# A minibinder for the ferric uptake regulation protein

The target is the bacterial ferric uptake regulation protein.

Target sequence: MQEHNPMRITTQRQIILEELLKVTSHPTANEVYDMVRKRLPRIGLGTVYRNLELMSETGMILKLEVGGTQKRFDATVTPHYHVRCMECGKVNDIKIPIQHDINELAAKACHYQILGHHIEFTGLCSDCGKSSQQKTSIN

Starting binder sequence: QRKRKILKIAYWELDEEDENGKPKLSPYVLEIDENDPDAKKIAESAKEDSEEDKKIYEEYLKNQ

Backbone model:
């Protein structure tokens, strides 16, 4: 991996980063495109997607492929956990510390050298949880 | 284990790469999950953007 890639901050990348910093919804490329084209009406979706891929490759943003076929993007690049709603697919941050002890537990349970982990929590967002609370039964 | 099918789109991008602001046309490969509901839109837009960048670069070369 290249240690440092001096990516030029273009007007396009600046605006993309600004829009990502405004939200915690972890938008898809098409959602970012919808936000960005309000400021750059002539920008193409392919250009937005390309920039998101380049920005993630250089570490400027985080690319999330959690639980789905569609990539989502996050301007918060420090390690953290996410939760996905099983009904609507919304992805949010979970504000808990990274659980480094899980690596040691895994190392005790196998003979691998454990180098890391990732966790996607699953659940129901508040909107979907309200709907399913009235459906919840003893199972 | 399910293996995702990746659509690979070769395209050209116009960069302001050098110290004098001279444009540079660079090749890239865009990788799109075929199951992404927006995959076709992204691919078509990338091809259109690539053709536009090539035209701009060709015009620049004519004016050297």
């Amino acid at each position: 991996m290249q240690e440092h890639n001096p990516m030029r901050i273009t007007t396009q990348r600046q605006i993309i980063l600004e829009e990502l910093l405004k939200v915690t919804s972890h938008p898809t490329a098409n959602e970012v495109y919808d936000m960005v084209r309000k400021r750059l009406p002539r920008i193409g979706l392919g250009t937005v997607y390309r920039n998101l891929e380049l920005m993630s490759e250089t570490g400027m943003i985080l690319k999330l492929e959690v639980g789905g076929t569609q990539k989502r993007f996050d301007a918060t690049v420090t390690p953290h956990y996410h939760v996905r709603c099983m009904e609507c697919g919304k992805v949010n941050d979970i504000k808990i510390p990274i659980q480094h002890d899980i690596n040691e537990l895994a190392a005790k349970a196998c003979h691998y050298q454990i180098l890391g982990h990732h966790i996607e929590f699953t659940g129901l967002c508040s909107d979907c949880g309200k709907s399913s609370q009235q459906k919840t039964s003893i199972n | 284990q399910r293996k995702r099918k990746i659509l690979k789109i070769a395209y050209w991008e116009l960069d302001e790469e050098d110290e004098n602001g001279k444009p540079k046309l660079s090749p890239y490969v865009l990788e799109i999950d075929e199951n992404d509901p927006d995959a076709k839109k992204i691919a078509e837009s990338a091809k259109e953007d690539s053709e536009e960048d090539k035209k701009i670069y060709e015009e620049y070369l004519k004016n050297q």

All structures and binding effects described here are computed predictions, not measurements.

## The binder's helix and first strand

The first candidate, A46→G in the binder's helix, is predicted to bind about as well as the starting design. Alanine only grazes target G46, and glycine does the same, so the methyl group seems to contribute little. The starting design remains the baseline, the best design so far, on which each new candidate is built and against which it is judged.

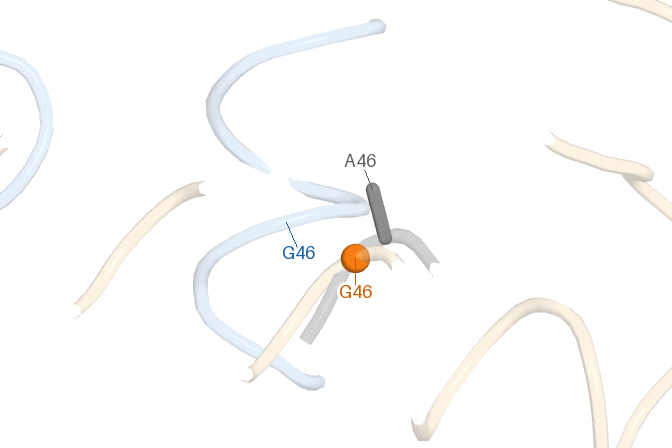
Binder A46→G beside target G46, with the old side chain in gray, the new one in orange and the target in blue. Here and below, any dashes link polar atoms that lie close in one sampled model; the text follows the consensus of the predictions, so the two can differ.

Y11→L, in the binder's first strand, brings a large predicted gain. The tyrosine rests against target R50, whereas the leucine has no lasting contact with the target. The new contacts appear farther along the binder, where D15 now lies against target I9 and E16 against target P6, while binder E13 stops packing against R50. Removing the bulky ring may let the strand and the following loop settle more favorably on the target. This candidate becomes the baseline.

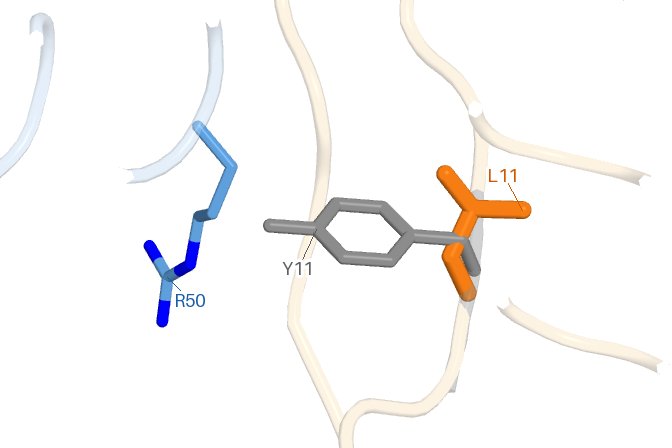
Binder Y11→L, shown with target R50.

With I42→L in the binder's helix, the modelled interface deteriorates. Both isomers sit against target L45 and Y49, so the contacts alone do not explain the loss. Isoleucine branches closer to the backbone, and that shape may fit this hydrophobic patch better. The baseline keeps I42.

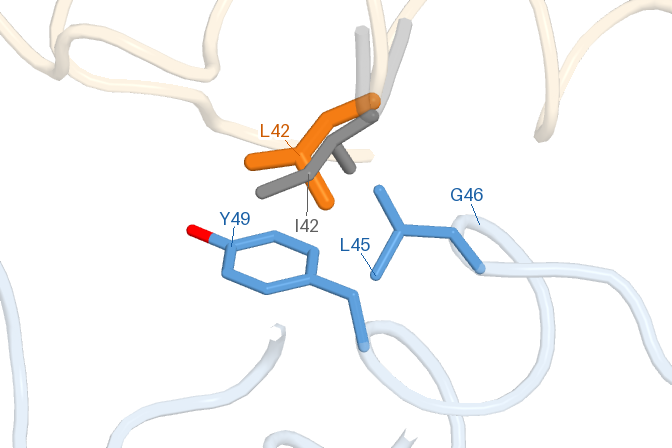
Binder I42→L among target L45, G46 and Y49.

## Polar positions along the helix

Lengthening an acidic side chain of the binder by D49→E leaves predicted binding essentially unchanged. Aspartate forms hydrogen bonds with the backbone and side chain of target T47. Glutamate preserves them, also bonds to the backbone of target G46, and lies against target G44, G46 and T47. The carboxylate apparently serves at either length, with the added contacts perhaps offset by the cost of ordering a more flexible side chain. D49 stays.

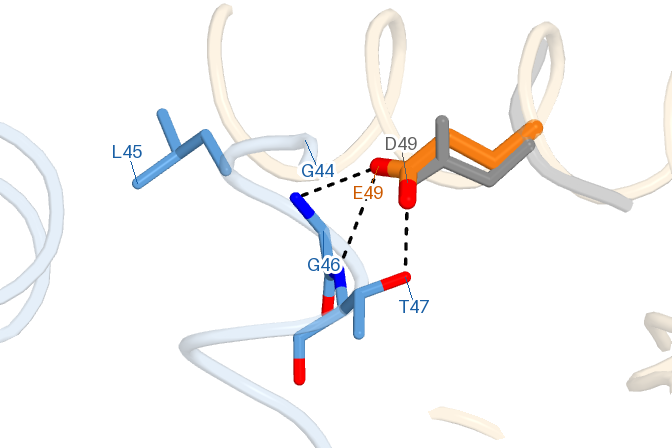
Binder D49→E beside the target segment from G44 to T47.

The candidate carrying D38→S also comes out level with the baseline. The binder's aspartate leans on target N30 and forms a hydrogen bond with target Q70, while the smaller serine only brushes them. Elsewhere, binder E16 acquires a hydrogen bond to target H4. Either the aspartate's contacts are worth little or the new bond compensates for them. The replacement is not carried forward.

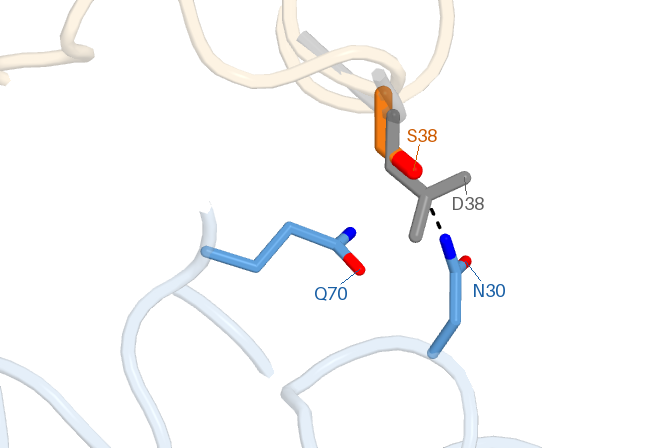
Binder D38→S with target N30 and Q70.

D49→L produces a large predicted loss. The binder can no longer be placed reliably on the target, so no contacts can be assigned to the leucine. It is close to aspartate in size but cannot accept the hydrogen bonds from target T47. Since glutamate is tolerated, the likely requirement here is a polar acceptor for the target's backbone NH and threonine hydroxyl. The baseline retains its aspartate.

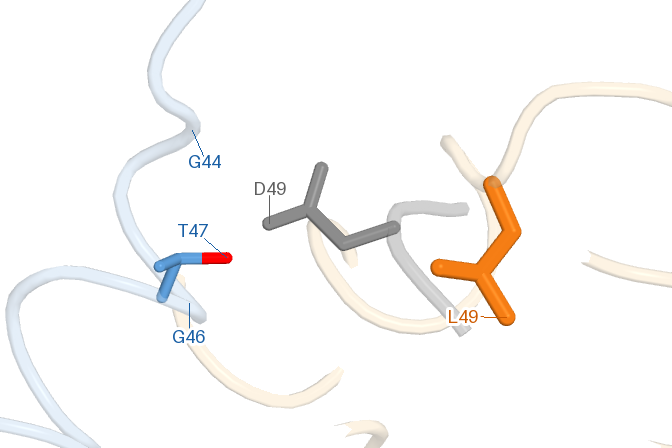
Binder D49→L, with the variant laid onto the baseline's pose near target G44, G46 and T47.

One helical turn farther on, D53→Y gives a binder that is predicted to bind more tightly. The aspartate has no persistent partner on the target, but the longer tyrosine reaches target T47 and forms a hydrogen bond. The binder's loop also engages more fully: E16 bonds to the backbone of target M7 and forms a salt bridge with target R42, and E17 settles against target P6. Binder D36 gives up its hydrogen bond to target Q70. The gain may reflect both the tyrosine's reach and these indirect adjustments. Y53 joins L11 in the baseline.

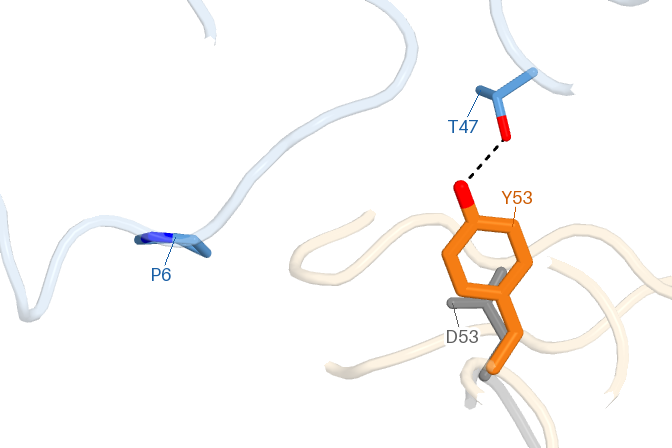
Binder D53→Y, shown with target P6 and T47.

## The flank around target N30, T69 and Q70

K41→S, in the binder's helix, makes no appreciable difference to the modelled interface. Lysine, whose long stem is hydrocarbon, lies against target L45. Serine makes only glancing contact with target L45 and N30, while binder D38 gains a hydrogen bond to N30. The lysine's packing thus appears dispensable, or replaceable by a nearby polar contact. The baseline is unchanged.

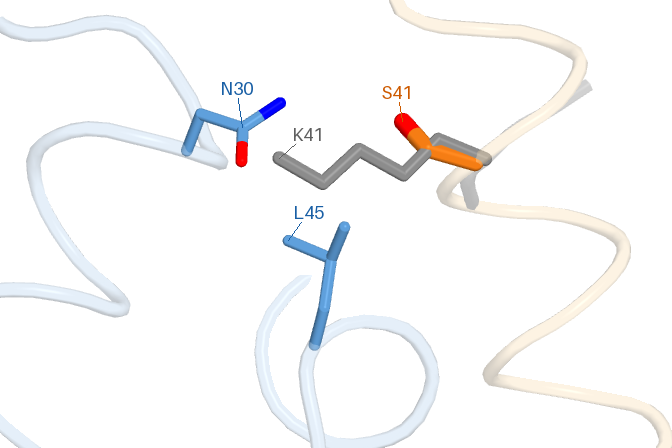
Binder K41→S next to target N30 and L45.

D38→S, now made on the baseline containing Y53, again yields neither a predicted gain nor a loss. In this setting the aspartate forms a hydrogen bond with target Q70, and the serine bonds to both Q70 and target N30. A neutral result in both backgrounds suggests that these target amides do not need a charged partner, and that a small hydroxyl will do. D38 is retained.

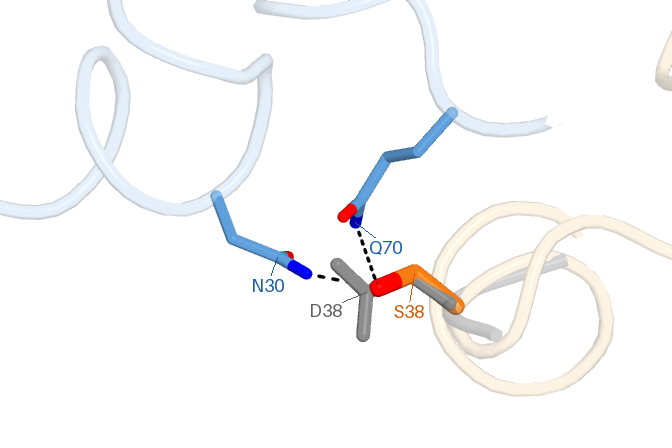
Binder D38→S in the Y53 background, with target N30 and Q70.

Near the binder's N terminus, R4→Y leaves predicted binding about where it was. The arginine only skims target E65 and T69, and the tyrosine finds no stable contact. Although arginine could in principle pair with that glutamate, nearness to an opposite charge seems to count for little at this edge of the interface. The replacement is set aside.

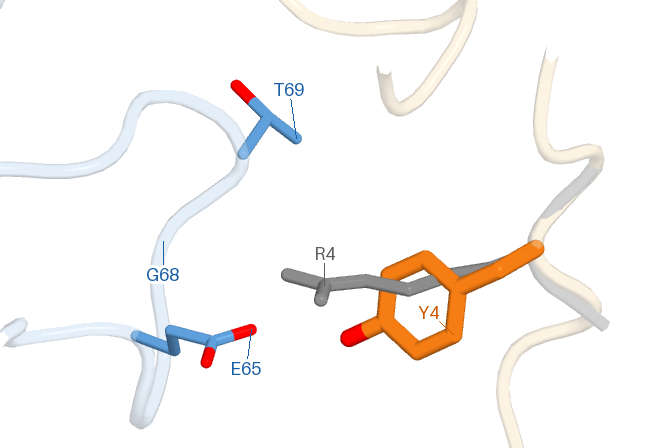
Binder R4→Y near target E65, G68 and T69.

## The strands facing target I9, Y49 and R50

The candidate with E13→D in the binder's first strand is predicted to bind more weakly. Either acid forms a salt bridge with target R50, and the differences lie elsewhere. Binder D15 loses its hydrogen bond to the backbone of target I9, and binder E16 loses both its packing against target P6 and its bond to the backbone of target M7. The bond between binder D36 and target Q70 returns but does not make up the difference. A shorter side chain may hold R50 only by drawing the strand out of position. E13 stays.

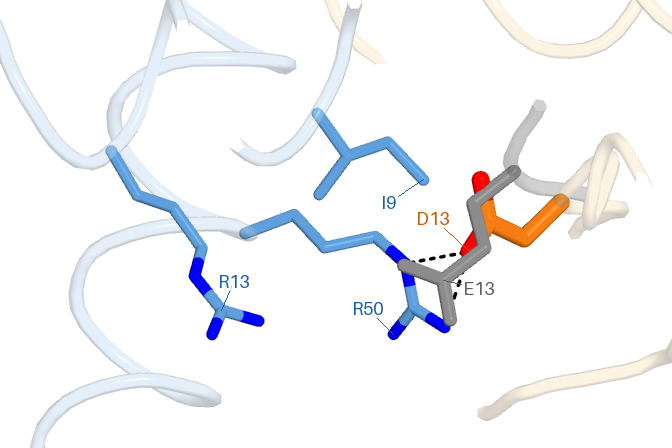
Binder E13→D with target I9, R13 and R50.

D15→F, on the same strand, results in a predicted loss. The aspartate lies against target I9 and bonds to its backbone, whereas phenylalanine does neither and merely brushes target R13. The neighboring binder E16 also loses its hold on target P6 and M7. Although I9 is hydrophobic, its backbone seems to be the important partner, and a large nonpolar ring is poorly suited to that. The baseline keeps D15.

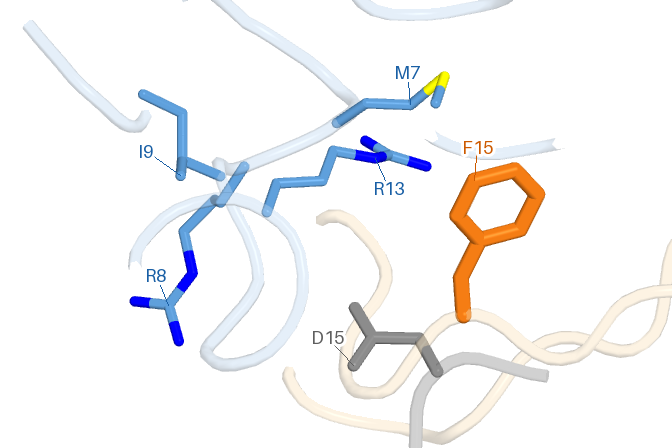
Binder D15→F beside target M7, R8, I9 and R13.

In the binder's second strand, I32→V has no clear effect on predicted binding. Valine is a methylene group smaller but keeps the β-branched shape that suits a strand, and it still rests against target Y49. This contact seems to tolerate a little less bulk. With nothing gained, I32 remains.

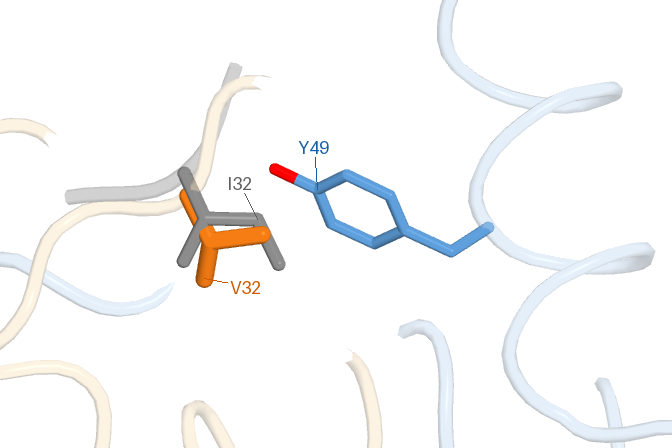
Binder I32→V against target Y49.

The modelled interface deteriorates sharply with L14→T in the binder's first strand. Leucine makes only marginal contact with target M7, I9 and Q12, and threonine makes none that persists, a difference that looks too small to explain the result. However, binder D15 loses its packing and hydrogen bond with target I9, and binder E16 comes away from target P6. The leucine's hydrophobic bulk probably helps position these neighbors, so a residue with little direct contact can still matter greatly. L14 is kept.

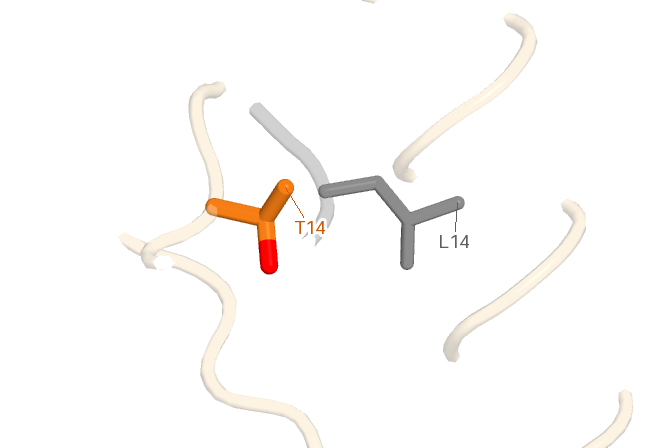
Binder L14→T, with no target residue close enough to be drawn.

## The helix at target T47 and the loop at target R8

D49→G leads to a large predicted loss. Glycine has no side chain to take over the hydrogen bonds to target T47, and the binder shifts on the target. Binder D15 loses its contacts with target I9, and binder E16 its bond to the backbone of target M7. Glycine may also loosen the helix, but helix-friendly leucine fares badly too while glutamate is tolerated, which points to the missing carboxylate as the common cause. D49 stays in the baseline.

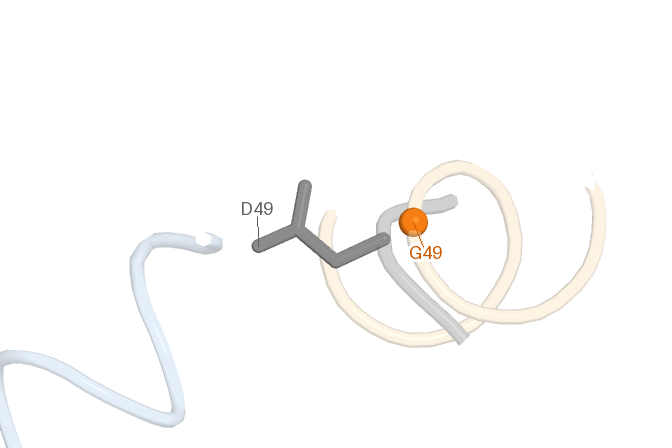
Binder D49→G, with the old binder laid onto the new pose and no target residue near enough to be drawn.

E17→L, in the loop after the binder's first strand, is predicted to bind about as tightly as the baseline. Both residues lie against target P6 and R8. Glutamate forms a salt bridge with R8, whereas the leucine variant has a backbone hydrogen bond to that residue instead. The preserved packing and new bond may compensate for the ion pair, which is often worth little when exposed to water. The replacement is not adopted.

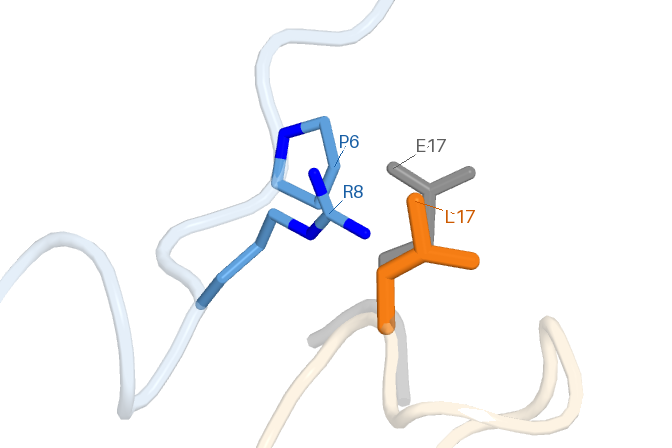
Binder E17→L with target P6 and R8.

## The interface as a whole

The best design carries Y11→L + D53→Y. It shows a large predicted gain over the starting binder, and its interface is modelled with confidence.

Final binder sequence: QRKRKILKIALWELDEEDENGKPKLSPYVLEIDENDPDAKKIAESAKEDSEEYKKIYEEYLKNQ

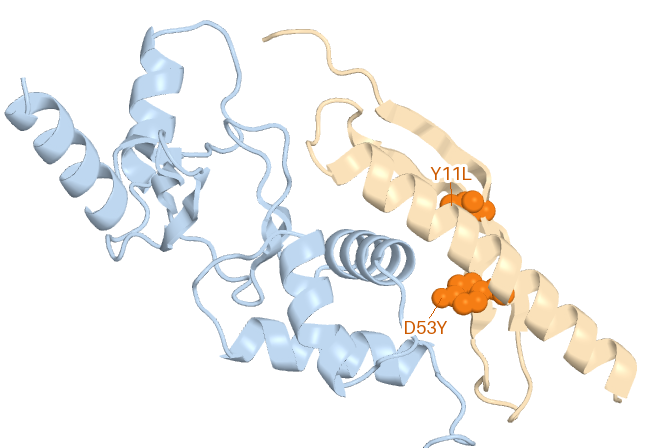
The final complex, with the target in pale blue, the binder in pale orange and the side chains changed by Y11→L + D53→Y as orange spheres.

In the binder's helix, the predictions favor a carboxylate at position 49, either aspartate or glutamate, to accept hydrogen bonds from target T47. Tyrosine at binder position 53 reaches the same threonine, and binder S45 bonds to the backbone of target L45 and G46. Beside this polar center, target L45 and Y49 take hydrophobic partners. Isoleucine is preferred to leucine at binder position 42, while isoleucine or valine serves at 32. Binder L30 and the backbone of E31 also meet Y49, though like S45 they are untested.

Along the binder's first strand, the predictions favor leucine over tyrosine at 11, the full length of glutamate at 13 for target R50, leucine at 14, and aspartate at 15 for the backbone of target I9. These residues appear to keep binder E16 in place against target P6 and M7. Binder positions 4, 17, 38, 41 and 46 accept the replacements tried without a clear benefit.

The changes to avoid, by these predictions, are above all removing the carboxylate at binder position 49 and trading leucine for threonine at 14, followed by shortening the acid at 13, placing a nonpolar ring at 15 and moving the side-chain branch at 42. Keeping tyrosine at 11 forgoes a large predicted gain, even though its ring touches the target.